The target is the large ribosomal subunit protein eL20 from Candidatus Marsarchaeota, or possibly one domain of it: MITQKVFKVAGVMKSSFGWQRFTKYVLAPNEKVALERIYSIIGSKHRLKRFQIKIQEIKPVENTEEIQDPIIRSFVEQKV

The starting binder is an antibody Fv: VH: QVQLVQSGAEVKKPGASVKVSCKASGYTFTSYSIHWVRQAPGQGLEWMGEIFPLIGQTNYNEKFKSRVTMTRDTSTSTVYMELSSLRSEDTAVYYCARVYDAEGLDLWGQGTTVTVSS VL: DIQMTQSPSSLSASVGDRVTITCRASQGINKYLAWYQQKPGKAPKLLIYSASKLQTGVPSRFSGSGSGTDFTFTISSLQPEDIATYYCQQNLSASYTFGQGTKLEIK

Here is the predicted structure of the unmutated complex.
């Protein structure tokens, strides 16, 4: 059984005017899976390759009030 | 306590290399990128590059890209910055610093003085 | 690279004065600007992040404002311990450029 955690992932990604800051929250069992999911989400949505995504922070979220994604927030508030 | 502790001062000749260490303690080492910033005597601050310790991903200032290498050892919570082909203008204090909340360098090492002289 | 120009490069003020330092970016950086204080022989200390947010433990006499290209750092009532060099830094993208610094002295 693999327990999912919410990870905050922050950094910069390439945009048309240079670089754009991002903060995303993802469900994952650990930091490495969280990272892969972030690469997949950002790469697909923004048409970016990995070298165009620079990660600066990845950590588990202890305070659910920080989570702004309504789907992730709902999951954490309902899940045990 | 949360801190970054750097290796001691170095004196080098032109053409040599220097490797500065930065040991983290008191926080989750792999969660935050570590940046390197240098300051030549009487001069301002110059960003050299960063490393994200979880995966070792680096991002270098183009000015230094051909001469700088940043690595980490997760088992000792230590990052390293190596600068090769040293010149007298590389004489500076070299700082490591942690990004917090992806918005600022909130934790700094004490600095490492590197002197390059013939 | 995004150039950061600080003004002035040095200034003298009296204890109790309102001190203002400006920082201008060569292109828009939104609110991704930090302010640091550096005393001689010491590492820089983060004071302000996101242009206007006060770092924990920093006295409320320090403040920041601005967005886009023009930013202001203010000390509302200068204290003797505020003698330092102050730097802005854009942290939108590499090379995460610093301003050239503003040396603050007490008259």
């Amino acid at each position: 059984m693999i327990t999912q955690k919410v990870f905050k992932v922050a950094g910069v990604m390439k945009s048309s005017f240079g670089w754009q800051r991002f903060t995303k929250y993802v469900l994952a069992p650990n930091e490495k899976v969280a990272l892969e999911r972030i690469y997949s989400i950002i790469g697909s949505k923004h048409r970016l390759k990995r070298f165009q995504i620079k990660i600066q922070e990845i950590k588990p979220v202890e305070n659910t009030e920080e989570i702004q994604d309504p789907i992730i927030r709902s999951f954490v508030e309902q899940k045990v | 306590q949360v801190q970054l502790v750097q290796s001691g001062a170095e004196v080098k000749k032109p053409g040599a290399s220097v490797k500065v260490s930065c040991k983290a303690s008191g926080y989750t080492f792999t969660s935050y990128s570590i940046h390197w910033v240098r300051q030549a005597p009487g001069q301002g601050l110059e960003w050299m590059g960063e490393i994200f310790p979880l995966i070792g991903q680096t991002n270098y200032n183009e000015k230094f890209k051909s001469r700088v290498t940043m690595t980490r050892d997760t088992s000792t919570s230590t990052v390293y910055m190596e600068l090769s082909s040293l010149r007298s203008e590389d004489t500076a204090v070299y700082y490591c610093a942690r990004v917090y909340d992806a918005e600022g360098l909130d934790l700094w090492g004490q600095g490492t003085t590197v002197t390059v002289s013939s | 690279d995004i150039q950061m120009t600080q003004s002035p490069s040095s200034l003298s003020a009296s204890v109790g004065d309102r001190v203002t330092i400006t920082c201008r970016a060569s292109q828009g950086i939104n609110k991704y600007l930090a302010w640091y204080q550096q005393k001689p022989g010491k590492a820089p200390k983060l004071l302000i992040y996101s242009a206007s947010k006060l770092q924990t433990g920093v006295p409320s006499r320090f403040s920041g404002s601005g967005s886009g290209t023009d930013f202001t750092f203010t000390i509302s009532s200068l204290q003797p311990e505020d003698i330092a060099t102050y730097y802005c830094q854009q942290n939108l993208s590499a090379s995460y450029t610093f301003g050239q610094g503003t040396k603050l002295e007490i008259k």

The site spans strand residues, including K8, W19, R21 and the stretch from I53 to P60, and the helical residues E31, K32, L35, Y39 and R50. Target residues carry no prefix, H: and L: mark the binder's heavy and light chains, and numbering is sequential along each chain. All structures and outcomes here come from computation, not experiment. Each variant is built from and compared with the baseline, the best design so far.

Problem: In CDR-H2, H:L54 packs against E31 and K32, and H:N59 against K54. What do H:L54V and H:N59G do together?

Solution: Computed binding goes down sharply, and the baseline stays. The variant cannot be placed reliably on the target. Both side chains shrink, so lost packing is a plausible cause.

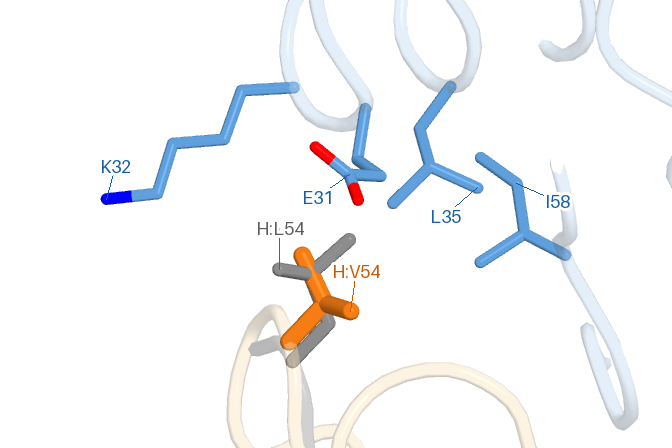
H:L54V beside target E31, K32, L35 and I58, with the old side chain gray, the new one orange and the target blue. The close-ups each come from a single predicted structure, whose polar contacts are dashed; only those that persist from model to model count as bonds in the text.

Problem: H:S31 in CDR-H1 hydrogen-bonds to the I58 backbone, and H:F52 in CDR-H2 lies across I55 to I58. How does H:S31V with H:F52M fare?

Solution: It is a poorer predicted binder and is dropped. Its modelled position is uncertain, but losing either the hydroxyl or the broad aromatic face could matter.

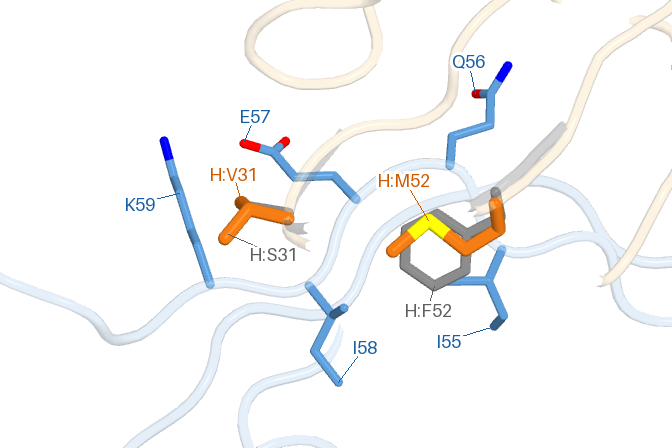
H:S31V and H:F52M with target I55 to K59.

Problem: H:S31 still bonds to I58, and H:E50 in CDR-H2 hydrogen-bonds to Q56. What follows from H:S31R and H:E50Q?

Solution: The pair outperforms in silico and becomes the baseline. H:R31 keeps the backbone bond to I58, forms a salt bridge with E31 and packs along I58, K59 and P60. H:Q50 still bonds to Q56 and also reaches the I55 backbone, since an amide can donate hydrogen bonds where a carboxylate cannot. Either mutation may contribute.

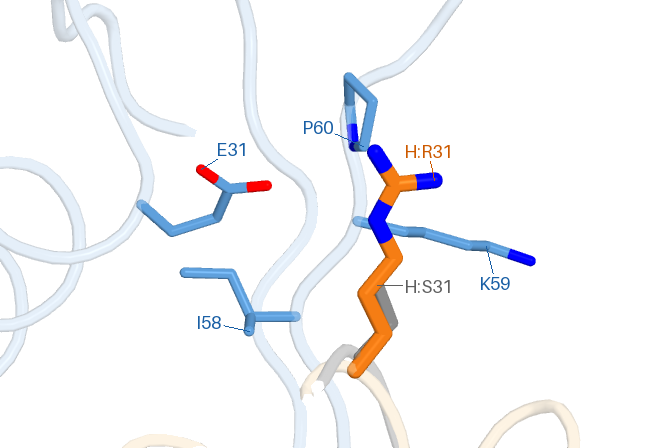
H:S31R with target E31, I58, K59 and P60.

Problem: H:Q57 in CDR-H2 bonds to the backbone of I53 and I55 and rests on K54, while L:N91 in CDR-L3 bonds to R21 through its backbone. Do H:Q57Y and L:N91F help or hurt?

Solution: They are predicted to impair binding, so neither is kept. L:F91 retains its bond, but H:Y57 only grazes Y39. The lost bonds to the strand are the likelier cause, despite some added light-chain packing.

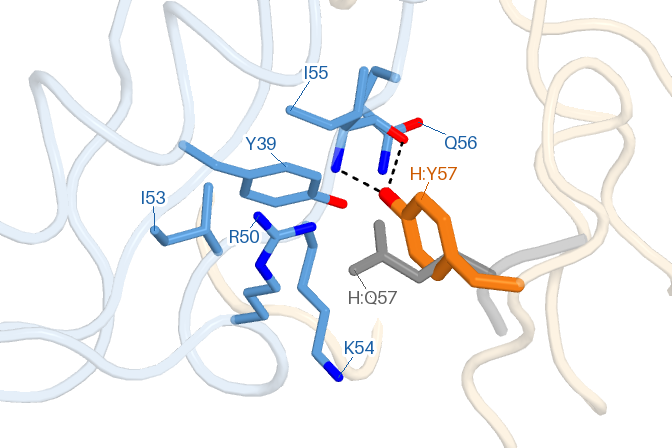
H:Q57Y with target Y39, R50 and I53 to Q56.

Problem: What about L:N91K alone, at the position whose backbone bonds to R21?

Solution: Computed binding is essentially unchanged, as is the baseline. The bond to R21 survives, as one might expect of a contact made by the main chain.

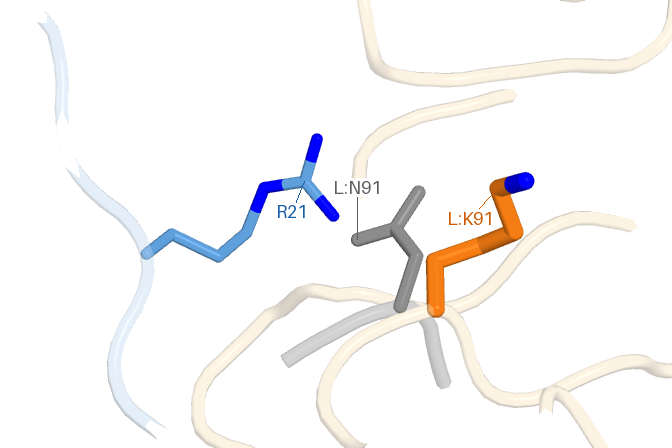
L:N91K with target R21.

Problem: H:Y32 in CDR-H1 packs against E57, and H:T58 in CDR-H2 brushes K54. What happens with H:Y32S and H:T58G?

Solution: The variant performs about the same in silico and is not adopted. H:S32 only skims Q56 and E57, and H:G58 makes no lasting contact. The tyrosine's packing seems to add little.

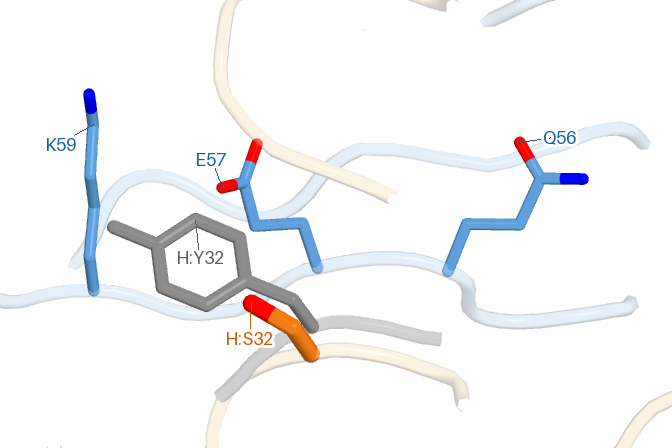
H:Y32S with target Q56, E57 and K59.

Problem: H:Q57 bonds to I53 and I55, while L:Q27 in CDR-L1 scarcely reaches F17. What is the effect of H:Q57W with L:Q27M?

Solution: The variant underperforms in silico and is set aside. H:W57 packs against Y39 and R50 but gives up the backbone bonds, and L:M27 remains peripheral. Aromatic packing appears to be a poor substitute for those bonds.

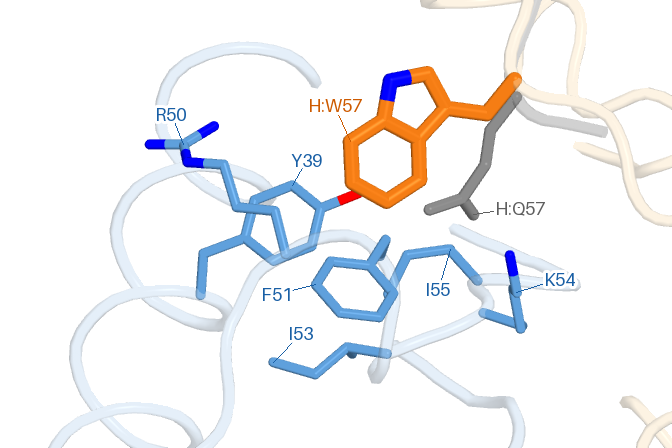
H:Q57W with target Y39, R50, F51, I53, K54 and I55.

Problem: H:Y100 in CDR-H3 lightly touches E57 and K59, and L:S93 in CDR-L3 rests on W19. Where do H:Y100K and L:S93I lead?

Solution: Computed binding goes down, and the baseline stands. No dependable arrangement of the complex emerges, so contacts cannot explain the result.

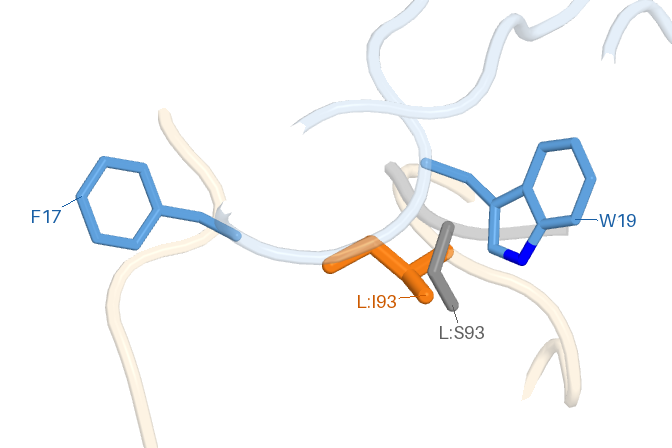
L:S93I with target F17 and W19.

Problem: Suppose H:Q57Y and H:Y100K come together, replacing the glutamine bonded to I53 and I55 and the tyrosine near E57 and K59. What then?

Solution: This is a poorer predicted binder and is discarded. H:Y57 packs on F51 and K54 and hydrogen-bonds to K54, but the bonds to I53 and I55 are gone. H:K100 hardly meets E57, and H:D101 loses its salt bridge with K8. Each aromatic replacement of H:Q57 has accompanied a decline, which implicates that position without isolating it.

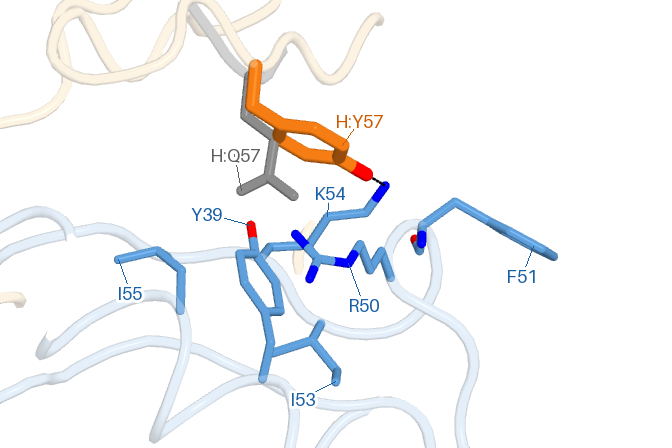
H:Q57Y with target Y39, R50, F51, I53, K54 and I55.

Problem: H:Y32 packs against E57, and H:L54 against E31. How do H:Y32H and H:L54F compare?

Solution: Computed binding goes up, and both enter the baseline. H:H32 keeps the packing and adds a hydrogen bond to E57. H:F54 spreads across E31, K32 and L35, and H:F52 also reaches L35, though H:I55 leaves it. The gain could come from the polar ring, the fuller coverage of the helix, or both.

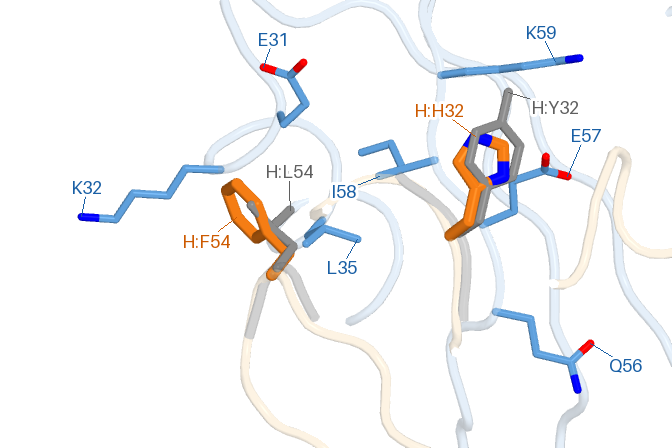
H:L54F and H:Y32H with target E31, K32, L35 and Q56 to K59.

Problem: H:R31 pairs with E31 and contacts I58 and P60, while L:L92 in CDR-L3 grazes V12, W19 and R21. What do H:R31D and L:L92Y bring?

Solution: The pair is predicted to impair binding and is not retained. H:D31 still bonds to I58, but puts a negative charge beside E31 and loses P60. L:Y92 touches as lightly as the leucine, so repulsion in place of a salt bridge is the likelier explanation.

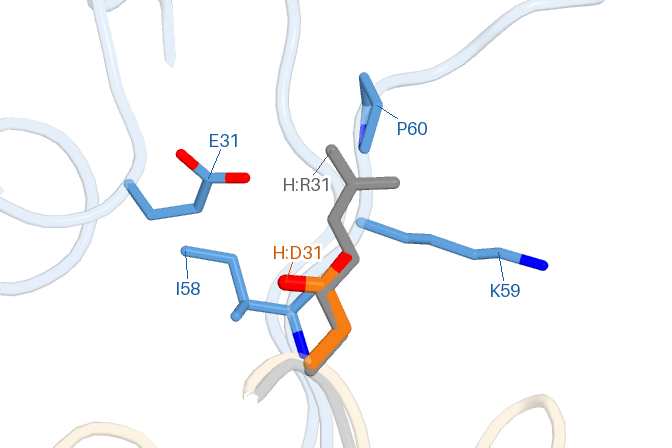
H:R31D with target E31, I58, K59 and P60.

Problem: H:S33 in CDR-H1 packs against Q56 and bonds to its backbone through both main chain and side chain. What does H:S33D do?

Solution: It underperforms in silico, so serine stays. The main-chain bond and packing persist, but the side-chain bond disappears, as does the bond from H:Q50 to Q56. Aspartate cannot donate a hydrogen bond as serine does, and its charge probably disturbs this polar cluster.

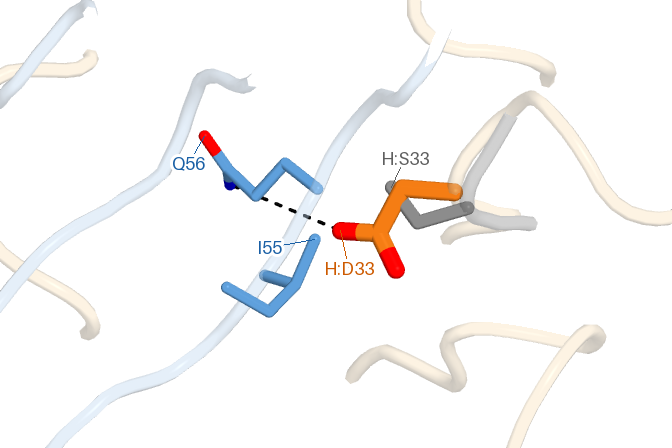
H:S33D with target I55 and Q56.

Problem: H:V99 in CDR-H3 also packs against Q56. How does H:V99L fare?

Solution: It is a better predicted binder and takes over as the baseline. H:L99 packs on the same residue, and L:A94 gains contact with V12, while a few CDR-H2 contacts lapse. Leucine may fill the space beside Q56 better, though the contacts alone do not settle it.

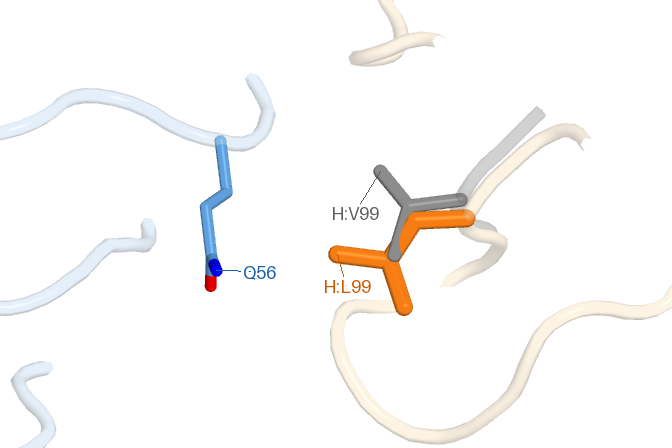
H:V99L with target Q56.

Problem: L:L92 now packs against R21. What comes of L:L92A?

Solution: The mutation is predicted to improve binding and joins the baseline. L:A92 only brushes W19, Q20 and R21, but L:N91 gains a hydrogen bond to R21, and H:F52 returns to L35. The smaller side chain may give R21 room to meet the asparagine.

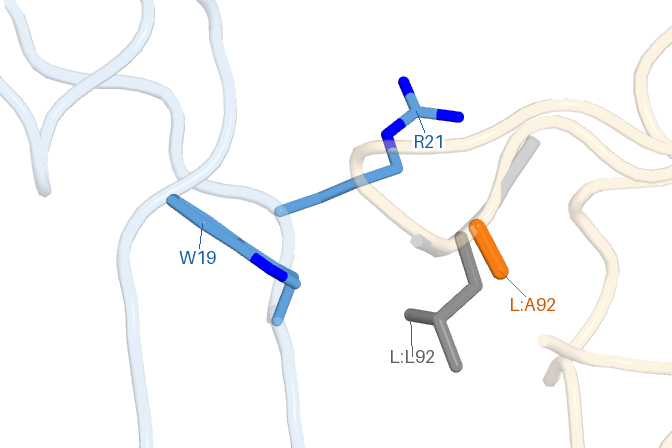
L:L92A with target W19 and R21.

Problem: H:Y100 makes only slight contact with E57. What does H:Y100R change?

Solution: Computed binding holds roughly level, and tyrosine remains. H:R100 forms no salt bridge with E57, so a nearby opposite charge seems insufficient. H:D101 loses its bridge to K8 at no evident cost, which argues against blaming that loss in the earlier H:Y100K variant.

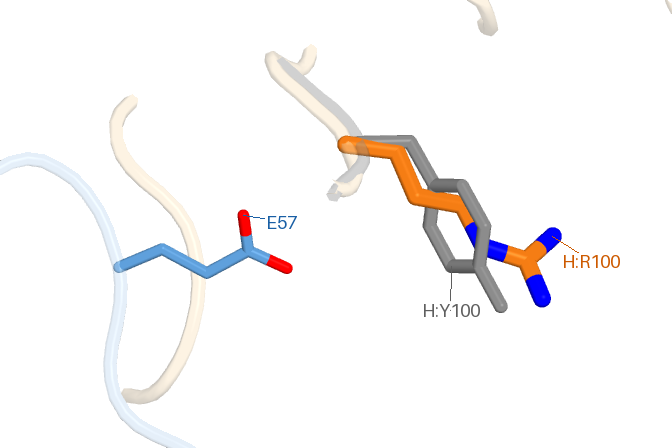
H:Y100R with target E57.

Problem: H:L99 packs against Q56. What is the result of H:L99T?

Solution: Computed binding goes down, and leucine is kept. H:T99 hardly reaches Q56, and the L:N91 bond to R21 is lost. Taken with valine, this suggests that a longer nonpolar side chain fits here better than a short, branched one.

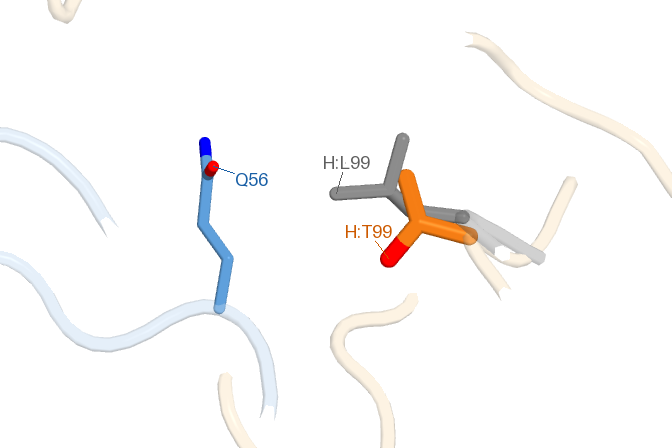
H:L99T with target Q56.

The best design carries H:S31R, H:Y32H, H:E50Q, H:L54F, H:V99L and L:L92A. It is a far better predicted binder than the start, with a confidently modelled interface: VH: QVQLVQSGAEVKKPGASVKVSCKASGYTFTRHSIHWVRQAPGQGLEWMGQIFPFIGQTNYNEKFKSRVTMTRDTSTSTVYMELSSLRSEDTAVYYCARLYDAEGLDLWGQGTTVTVSS VL: DIQMTQSPSSLSASVGDRVTITCRASQGINKYLAWYQQKPGKAPKLLIYSASKLQTGVPSRFSGSGSGTDFTFTISSLQPEDIATYYCQQNASASYTFGQGTKLEIK

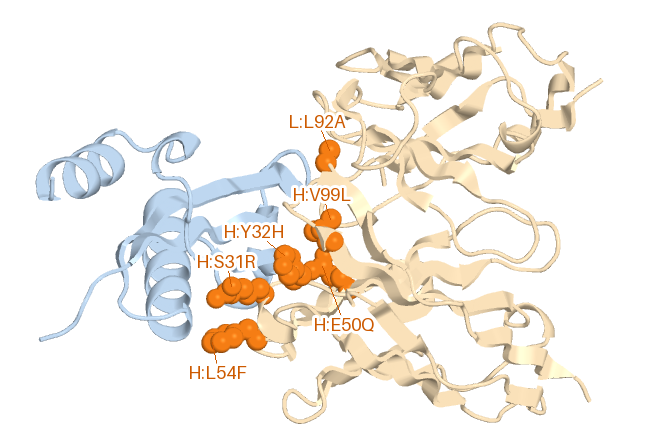
The whole final complex, with the target pale blue, the binder pale orange and side chains that differ from the start as orange spheres.

The predictions favor a binder that hydrogen-bonds along the target strand from I53 to I58. Q56 is the hub, met by serine at H:33, glutamine at H:50, leucine at H:99 and tyrosine at L:96. Glutamine at H:57 suits the backbone of I53 and I55, and histidine at H:32 suits E57. Toward the helix, the favored design has arginine at H:31 to pair with E31, and phenylalanines at H:52 and H:54 to cover L35 and its surroundings. R21 is held by H:A102, L:Y32 and L:N91, and does best in the models with a small residue at L:92.

The same predictions discourage acidic residues at H:31 and H:33 and short side chains at H:99. More tentatively, because these mutations come only in pairs, they also discourage aromatic rings at H:57 and trimming the CDR-H2 side chains that pack on the target.